# Mutating a minibinder against phosphocarrier protein HPr

The target is phosphocarrier protein HPr from Actinomycetes.

Target sequence: MVKETITIKAAEGLHARPAAEFVRIAATAGHAVLIAKSNGNKVRGDSILSLLSLGVKQGEKLTIEVTGPDEESLLQSLITVVSGSNNR

Starting binder: SREIKFLIKIFEDLGEKVPNMIFPEEMLEVLDRLIVKAFLSPDLSDETLDKLMEPTVAFIRAVKQGPITKPRLIKAIIEAIKQIIEILIDVLN

Folding the sequences together gives this model.
């Protein structure tokens, strides 16, 4: 299991397109992805309704946990999606 | 589509409800699974993804506003679900 905490920089937070891309990656077979907002309970990262319900806003911290055969690579891909989506 | 037929049945039953709209947890689980399955479709265009995400976000926003007793909020939620189901039928066959 690997995990990392990042700060969301996008002005709109974790919104539609980055959320959908996150869920695509999190649904990779053989992997379990959990996410939590600051002071929040963990939810499944492969659930679009759960992800959108978190309401992650700009400046909030998101903790991403990945367990699986390619957990380090998957974690890095997930970080890239949430870190690189704020302008497009 | 047994899962899509399940959603349509629940959606029709919601349209008959008196003022308090309550979503069965099973409906929300099936809806979530089908939207994610659509995201995983190899033929999903950016345009179709946007069309699916717009009512999905509207649904979540409306549900999070609190008690679902206002007629305009109920109507907005029903319309969002209808749009999601129509797109899921098109994407998932």
């Amino acid at each position: 299991m690997v995990k990392e905490t990042i700060t969301i920089k996008a002005a709109e937070g974790l919104h539609a397109r980055p959320a959908a891309e996150f869920v695509r990656i999190a649904a990779t077979a053989g992997h379990a992805v959990l996410i939590a907002k600051s002071n929040g309970n963990k939810v499944r990262g492969d659930s679009i309704l759960s992800l959108l319900s978190l309401g992650v806003k700009q400046g909030e911290k998101l903790t991403i946990e990945v367990t699986g055969p390619d957990e380090e690579s998957l974690l890095q891909s997930l970080i890239t999606v949430v870190s690189g989506s704020n302008n497009r | 589509s047994r899962e899509i037929k399940f959603l349509i049945k629940i959606f029709e039953d919601l349209g008959e409800k008196v003022p308090n709209m309550i979503f069965p947890e099973e409906m929300l689980e099936v809806l979530d699974r089908l939207i994610v399955k659509a995201f995983l479709s190899p033929d999903l265009s950016d345009e179709t993804l946007d069309k699916l995400m717009e009512p999905t976000v509207a649904f979540i926003r409306a549900v999070k506003q609190g008690p679902i007793t206002k007629p305009r909020l109920i109507k907005a939620i029903i319309e969002a679900i209808k749009q999601i189901i129509e797109i899921l039928i098109d994407v998932l066959n």

All structures and binding outcomes here are computed predictions, not measurements.

## L40I+M53D

Upon L40I+M53D, the complex is predicted to form far less readily, and no reliable pose emerges. In the starting binder, Leu40 lies against the target's Arg24 and Ala27, and Met53 against its Ala16, Ile48 and Leu52. Burying aspartate in that greasy patch would be costly, making it the likelier culprit.

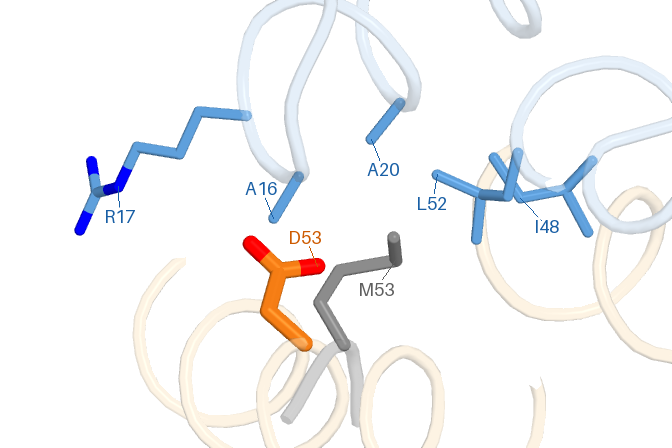
M53D near target Ala16, Ile48 and Leu52, with the old side chain gray, the new one orange and target residues blue. These views use one predicted model apiece and draw its polar contacts as dashes; the description keeps to bonds found in a majority of the models.

## E12K+D50T

The binder with E12K+D50T should bind about as avidly as the best design so far, still the starting sequence. Binder position 12 makes no steady contact either way. Thr50 gives up the salt bridge from Asp50 to target Arg17, while the pose shifts and binder Phe39 reaches target Ala16. The bridge seems dispensable, perhaps because new packing compensates.

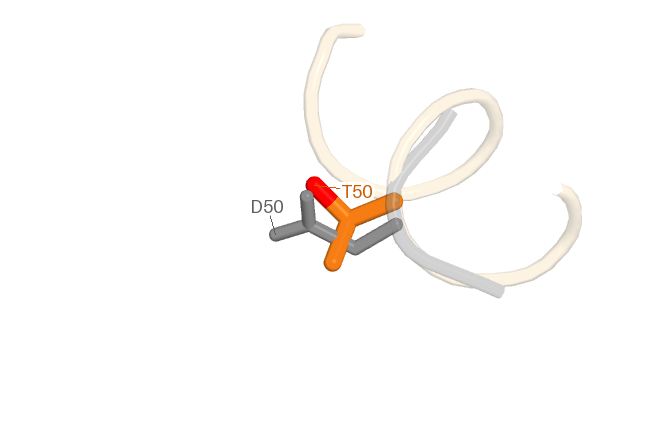
D50T, with no target residue close enough to draw.

## D32Y+F39L

For predicted binding, D32Y+F39L is a big step backward, leaving no credible pose. Binder Asp32 hydrogen-bonds to target Ser47 and the backbone of Ile48 and Leu49, where a helix begins. A small carboxylate suits the exposed amides at a helix start, and tyrosine is a poor substitute. Leu39 also shrinks a side chain resting on target Ala20, Val23 and Ile48, so the blame cannot be assigned here.

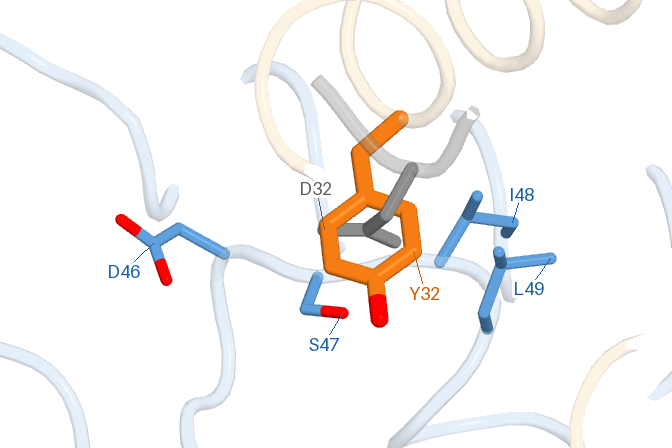
D32Y beside target Ser47, Ile48 and Leu49.

## L31K+L49S

Relative to the best design so far, L31K+L49S makes the modeled interaction much weaker. Binder Leu31 only grazes target Leu49, and lysine loses even that. Binder Leu49 covers target Ala20, whereas serine just brushes Ala16. The pose shifts, trading the Asp50 bridge to target Arg17 for one from binder Glu29 to target Arg44. Both leucines may also support the binder's own helices.

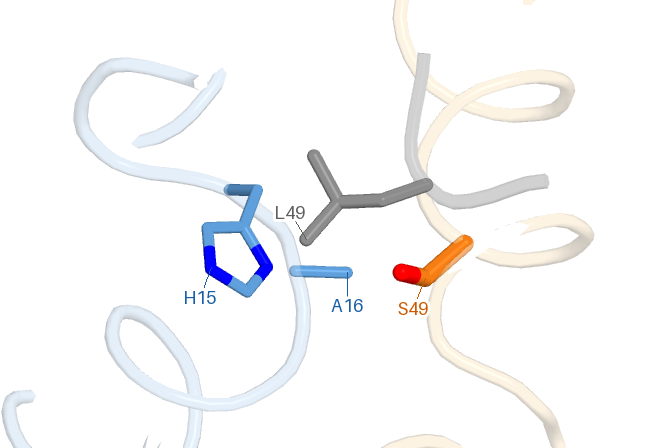
L49S near target His15 and Ala16.

## D32M+I60H

The D32M+I60H mutant should bind far less avidly, and it has no dependable pose. Methionine cannot reproduce the hydrogen bonds of binder Asp32, while histidine puts a polar ring where binder Ile60 meets target Leu49 and Leu52. Either could be damaging.

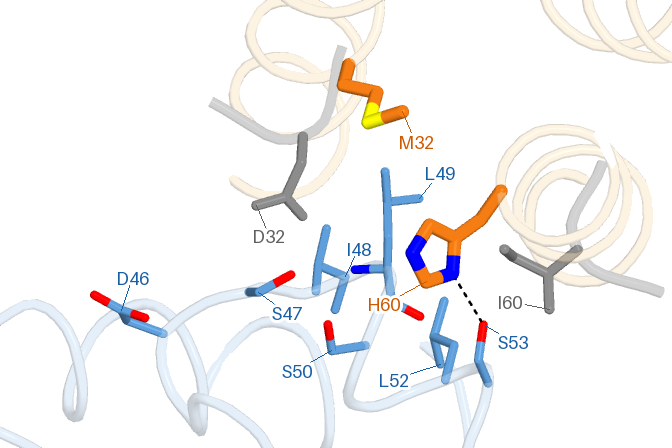
D32M+I60H along target Ser47, Ile48, Leu49 and Leu52.

## I35F+K64E

With I35F+K64E, the complex is expected to form less readily. Binder Phe35 keeps isoleucine's contact with target Ile48, but neighboring Val36 loses target Val23 and Ile48, possibly because the ring holds the helix away. Binder Lys64 hydrogen-bonds to the backbone of target Ser53, a residue Glu64 hardly reaches.

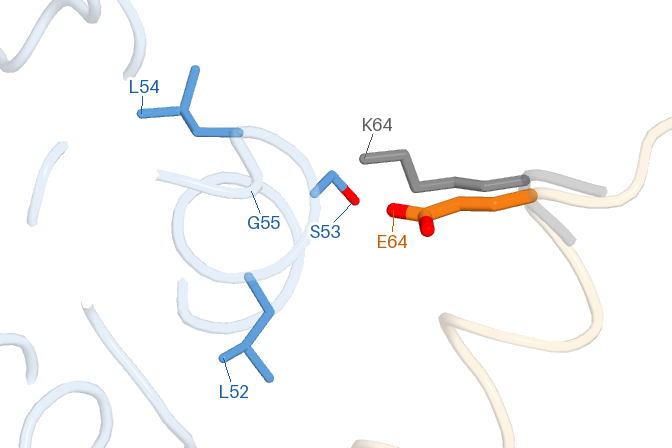
K64E near target Leu52, Ser53 and Gly55.

## D50S+K64M

The binder carrying D50S+K64M should bind about as well as the best design so far. Ser50 drops the bridge to target Arg17, and Met64 rests on target Ser53 without lysine's hydrogen bond. In the shifted pose, binder Phe39 gains contacts with target Ala16 and Arg17. Neither lost polar interaction looks essential.

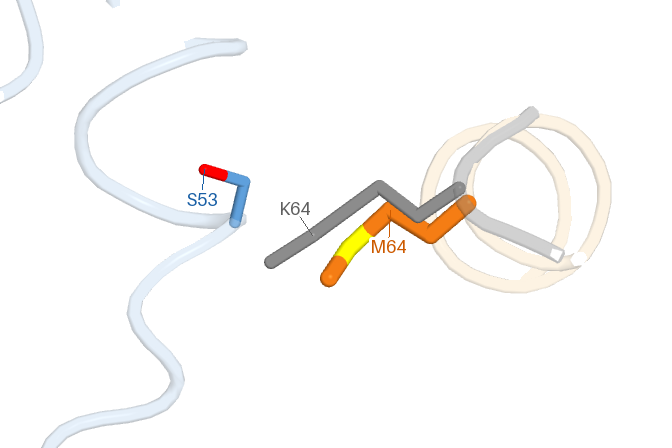
K64M beside target Ser53.

## F39R+L49S

F39R+L49S is a major setback for predicted binding, with no trustworthy pose. Arginine replaces binder Phe39 on a largely nonpolar patch close to target Arg24, where it could be repelled. However, L49S, which removes the leucine over target Ala20, has already appeared in a much weaker mutant, so arginine may not be the main problem.

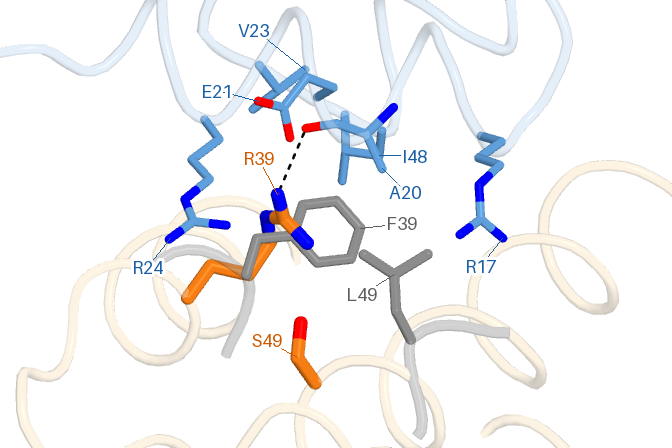
F39R+L49S facing target Arg17, Ala20, Val23 and Arg24.

## F39L+L40I

F39L+L40I makes the predicted interaction stronger, and both mutations are carried forward. Binder Leu39 keeps target Ala20, Ile48 and the backbone hydrogen bond to Arg24, but lets go of Val23. Binder Ile40 keeps target Arg24 and loses Ala27, while binder Val57 picks up target Ala16.

The contacts alone don't explain the gain, though a smaller side chain at 39 may let the helices settle better. Since both mutations work here, D32Y and M53D become the main suspects in the earlier pairings.

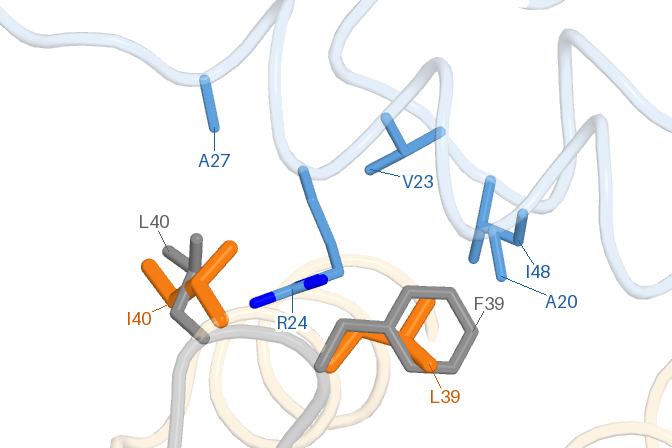
F39L+L40I against target Ala20, Val23, Arg24 and Ile48.

## D32I+D50Q

The D32I+D50Q mutant should bind far less avidly than the new best design, and no convincing pose is found. Other replacements of binder Asp50 have given up the bridge to target Arg17 at little apparent cost. That points to Ile32, whose side chain cannot hydrogen-bond to target Ser47 or the nearby backbone.

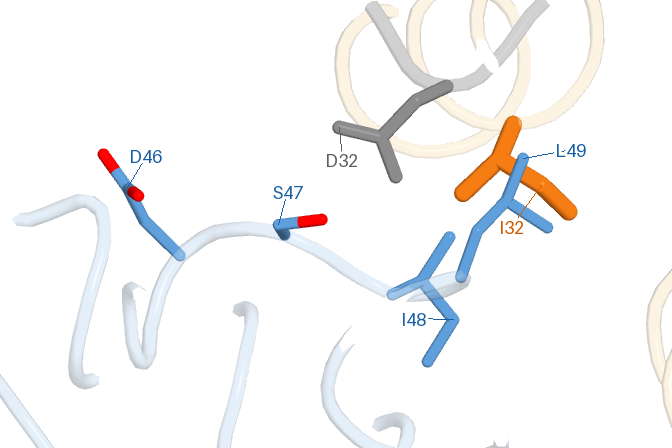
D32I near target Ser47, Ile48 and Leu49.

## D32W+V36M

Upon D32W+V36M, the complex is predicted to form much less readily, again without a reliable pose. Tryptophan puts a large ring in place of binder Asp32's carboxylate, and methionine may crowd the spot where binder Val36 meets target Val23 and Ile48. The recurring loss of the pose whenever Asp32 goes suggests it is an anchor.

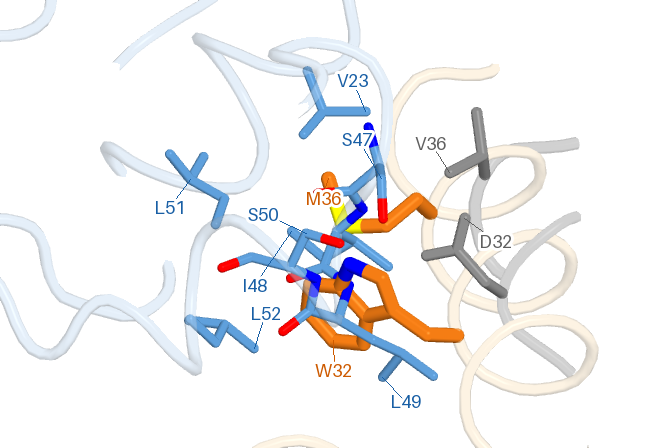
D32W+V36M facing target Val23, Ser47, Ile48 and Leu49.

## L39N+I60T

The binder with L39N+I60T should bind about as avidly as the best design so far, which stays in place. Binder Asn39 loses target Ile48 but adds hydrogen bonds to Arg24 and the backbone of Ala20. Binder Thr60 keeps target Leu52 and trades Leu49 for Ser53. Position 39 can evidently be polar, perhaps because new hydrogen bonds repay the lost packing.

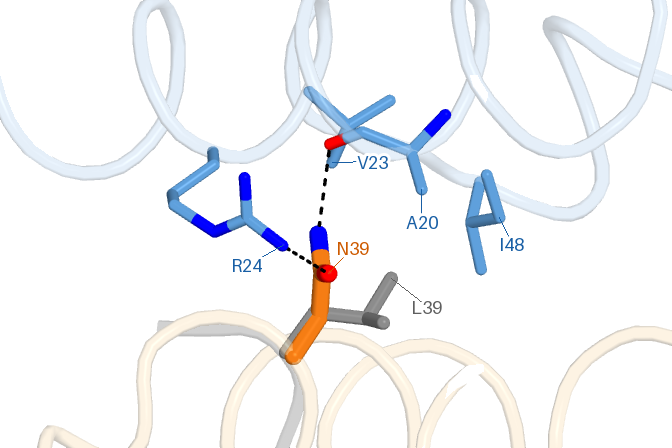
L39N beside target Ala20, Val23, Arg24 and Ile48.

## L39F+M53K

In predicted binding, L39F+M53K is a large step backward, and the pose becomes uncertain. Phe39 merely restores the binder's starting residue, so suspicion falls on Lys53. It brings a charge to where methionine sits on target Ala16, Ala20 and Ile48. Together with M53D, this suggests the patch dislikes either charge.

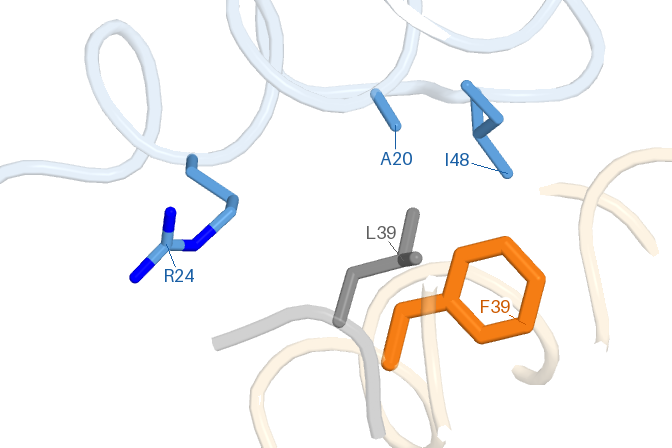
L39F near target Ala20, Arg24 and Ile48.

## D50E+M53W

Relative to the best design so far, D50E+M53W weakens the modeled interaction. Binder Glu50 keeps the charge but not the bridge to target Arg17. Binder Trp53 spreads over target His15, Ala16, Ala19, Ile48 and Leu52, yet binder Leu39 loses its backbone hydrogen bond to target Arg24, and binder Leu31 loses target Leu49. The ring may win its contacts by displacing others.

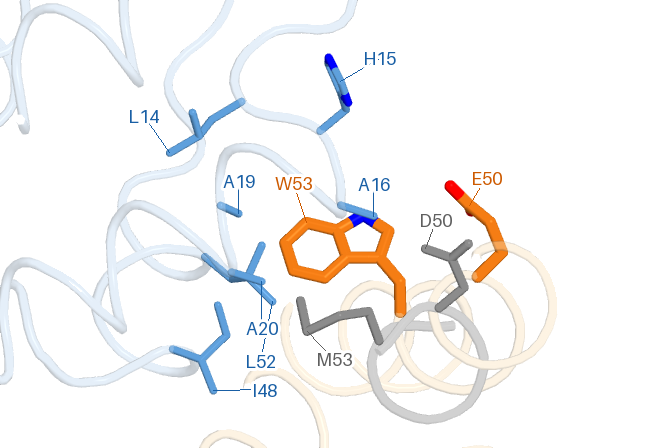
M53W+D50E near target His15, Ala16, Ala19, Ile48 and Leu52.

## L39I+M53L

The L39I+M53L mutant should bind more avidly, and it becomes the best design so far. Binder Ile39 retains leucine's contacts and adds packing against target Arg24. Binder Leu53 keeps target Ala16 and Ala20 and exchanges Ile48 for Arg17, while binder Leu49 comes off Ala20. Compact hydrophobic side chains plausibly fit well over these alanines and the arginine stems, though neither mutation can be credited alone.

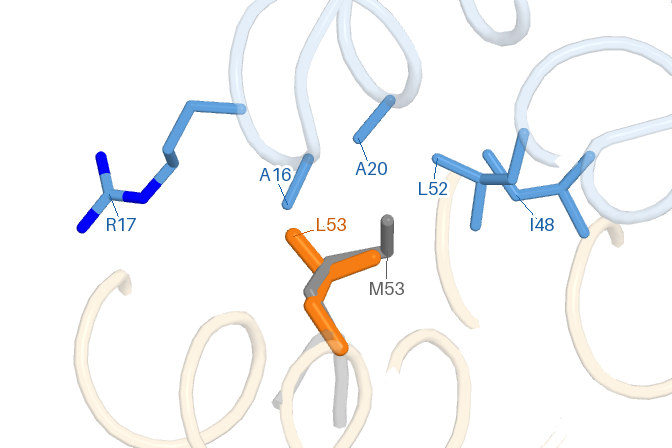
M53L against target Ala16, Arg17 and Ala20.

## E54D+I60V

With E54D+I60V, the complex is expected to form about as readily as before, and the mutations are not kept. Binder position 54 has no steady target contact with either acid. Val60, like threonine earlier, holds target Leu52 and swaps Leu49 for Ser53, so a slightly smaller branched residue seems acceptable.

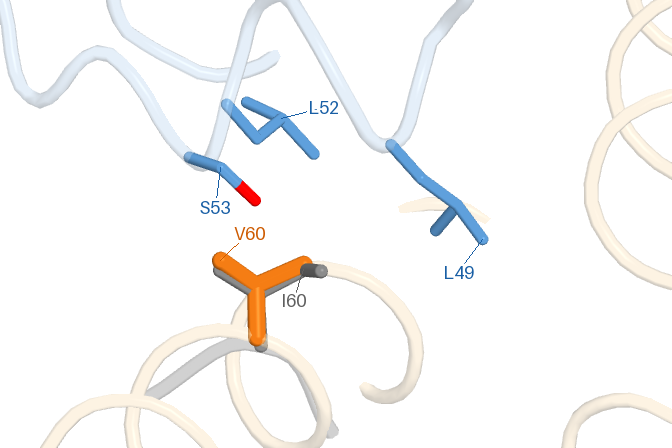
I60V beside target Leu49, Leu52 and Ser53.

## L28V+L53Y

The binder with L28V+L53Y should bind far less avidly than the best design so far. Binder position 28 only skims target Leu49 before and after. Tyr53 keeps target Ala16 and reaches Leu52, but abandons Arg17 and Ala20, and binder Val57 loses target Leu52. As with tryptophan, an aromatic ring seems to disturb its neighbors, although Val28 could also affect the binder's fold.

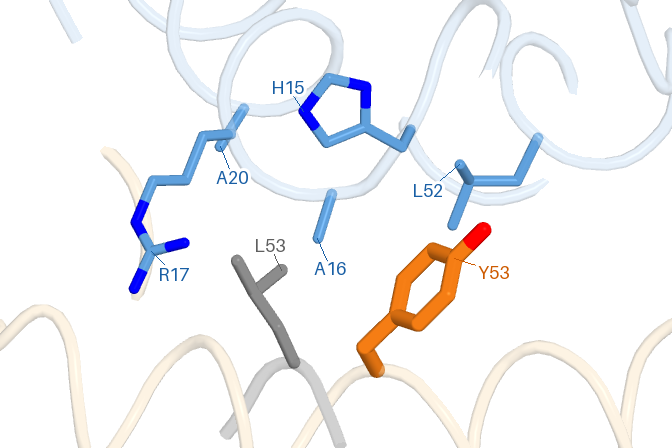
L53Y near target Ala16, Arg17, Ala20 and Leu52.

## L44F+V57A

L44F+V57A is a step backward for predicted binding. Binder position 44 lies in a loop and makes no steady target contact with either side chain. Binder Val57 presses on target Leu52, which alanine can scarcely reach. That lost packing is the simplest explanation.

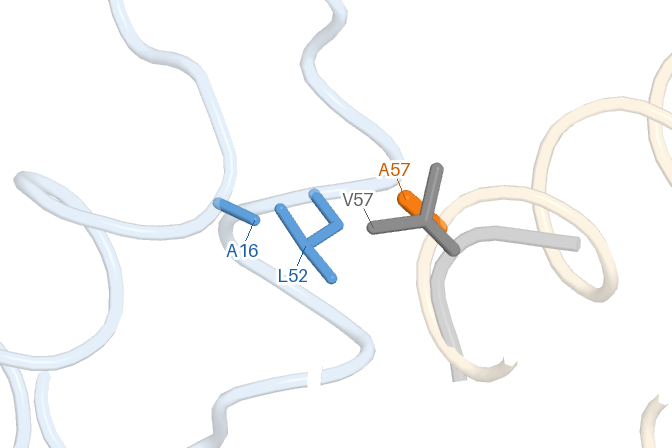
V57A near target Ala16 and Leu52.

## I10R+L53I

I10R+L53I makes the predicted interaction weaker than in the best design so far. Binder Ile53 keeps target Ala16 and gains Ile48 but loses Arg17 and Ala20, so the position of the branch may matter. Binder residue 10 has no steady target contact, but arginine there could unsettle the first helix.

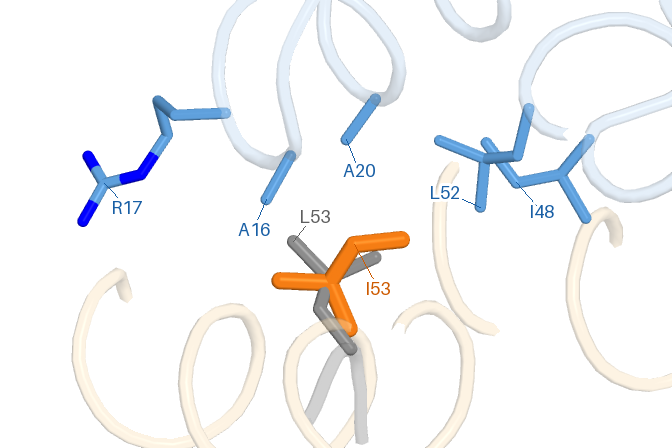
L53I near target Ala16, Arg17, Ala20 and Ile48.

## What HPr wants from a binder

The best design overall carries F39I+L40I+M53L relative to the start. It is predicted to bind far better, with a confidently modeled interface.

Final binder: SREIKFLIKIFEDLGEKVPNMIFPEEMLEVLDRLIVKAIISPDLSDETLDKLLEPTVAFIRAVKQGPITKPRLIKAIIEAIKQIIEILIDVLN

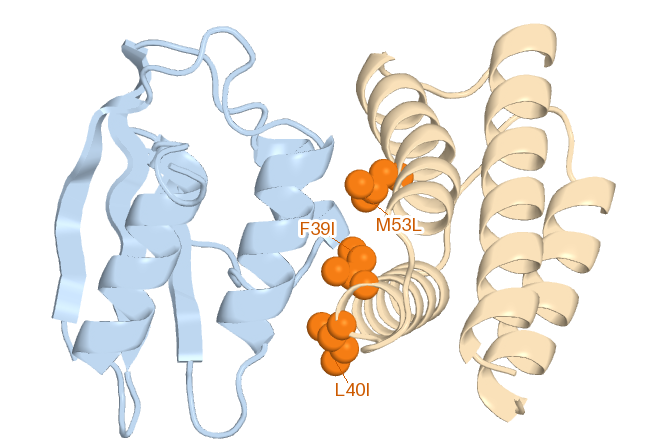
The final complex, with the target pale blue, the binder pale orange and the changed side chains as orange spheres.

Every mutant changes two residues, so preferences at single positions are inferences. Most consistently, the predictions favor keeping binder Asp32, which hydrogen-bonds to target Ser47 and the backbone of Ile48 and Leu49. No mutant with tyrosine, methionine, isoleucine or tryptophan there keeps a reliable pose.

Beside that anchor, they favor medium-sized aliphatic side chains. Binder Ile35 and Val36 cover target Ile48, Ile39 and Ile40 lie along target Arg24, and Val57 and Ile60 cover target Leu52. Binder position 53, over target Ala16 and Ala20, does best with leucine and also accepts methionine.

There appears to be more freedom elsewhere in the binder. Position 39 tolerates asparagine, position 60 takes valine or threonine, and the polar contacts of Asp50 and Lys64 can be given up with little predicted change.

The predictions argue against charges or aromatic rings at binder position 53, and more tentatively against isoleucine there, extra bulk at 35, or shrinking binder Leu49 and Val57.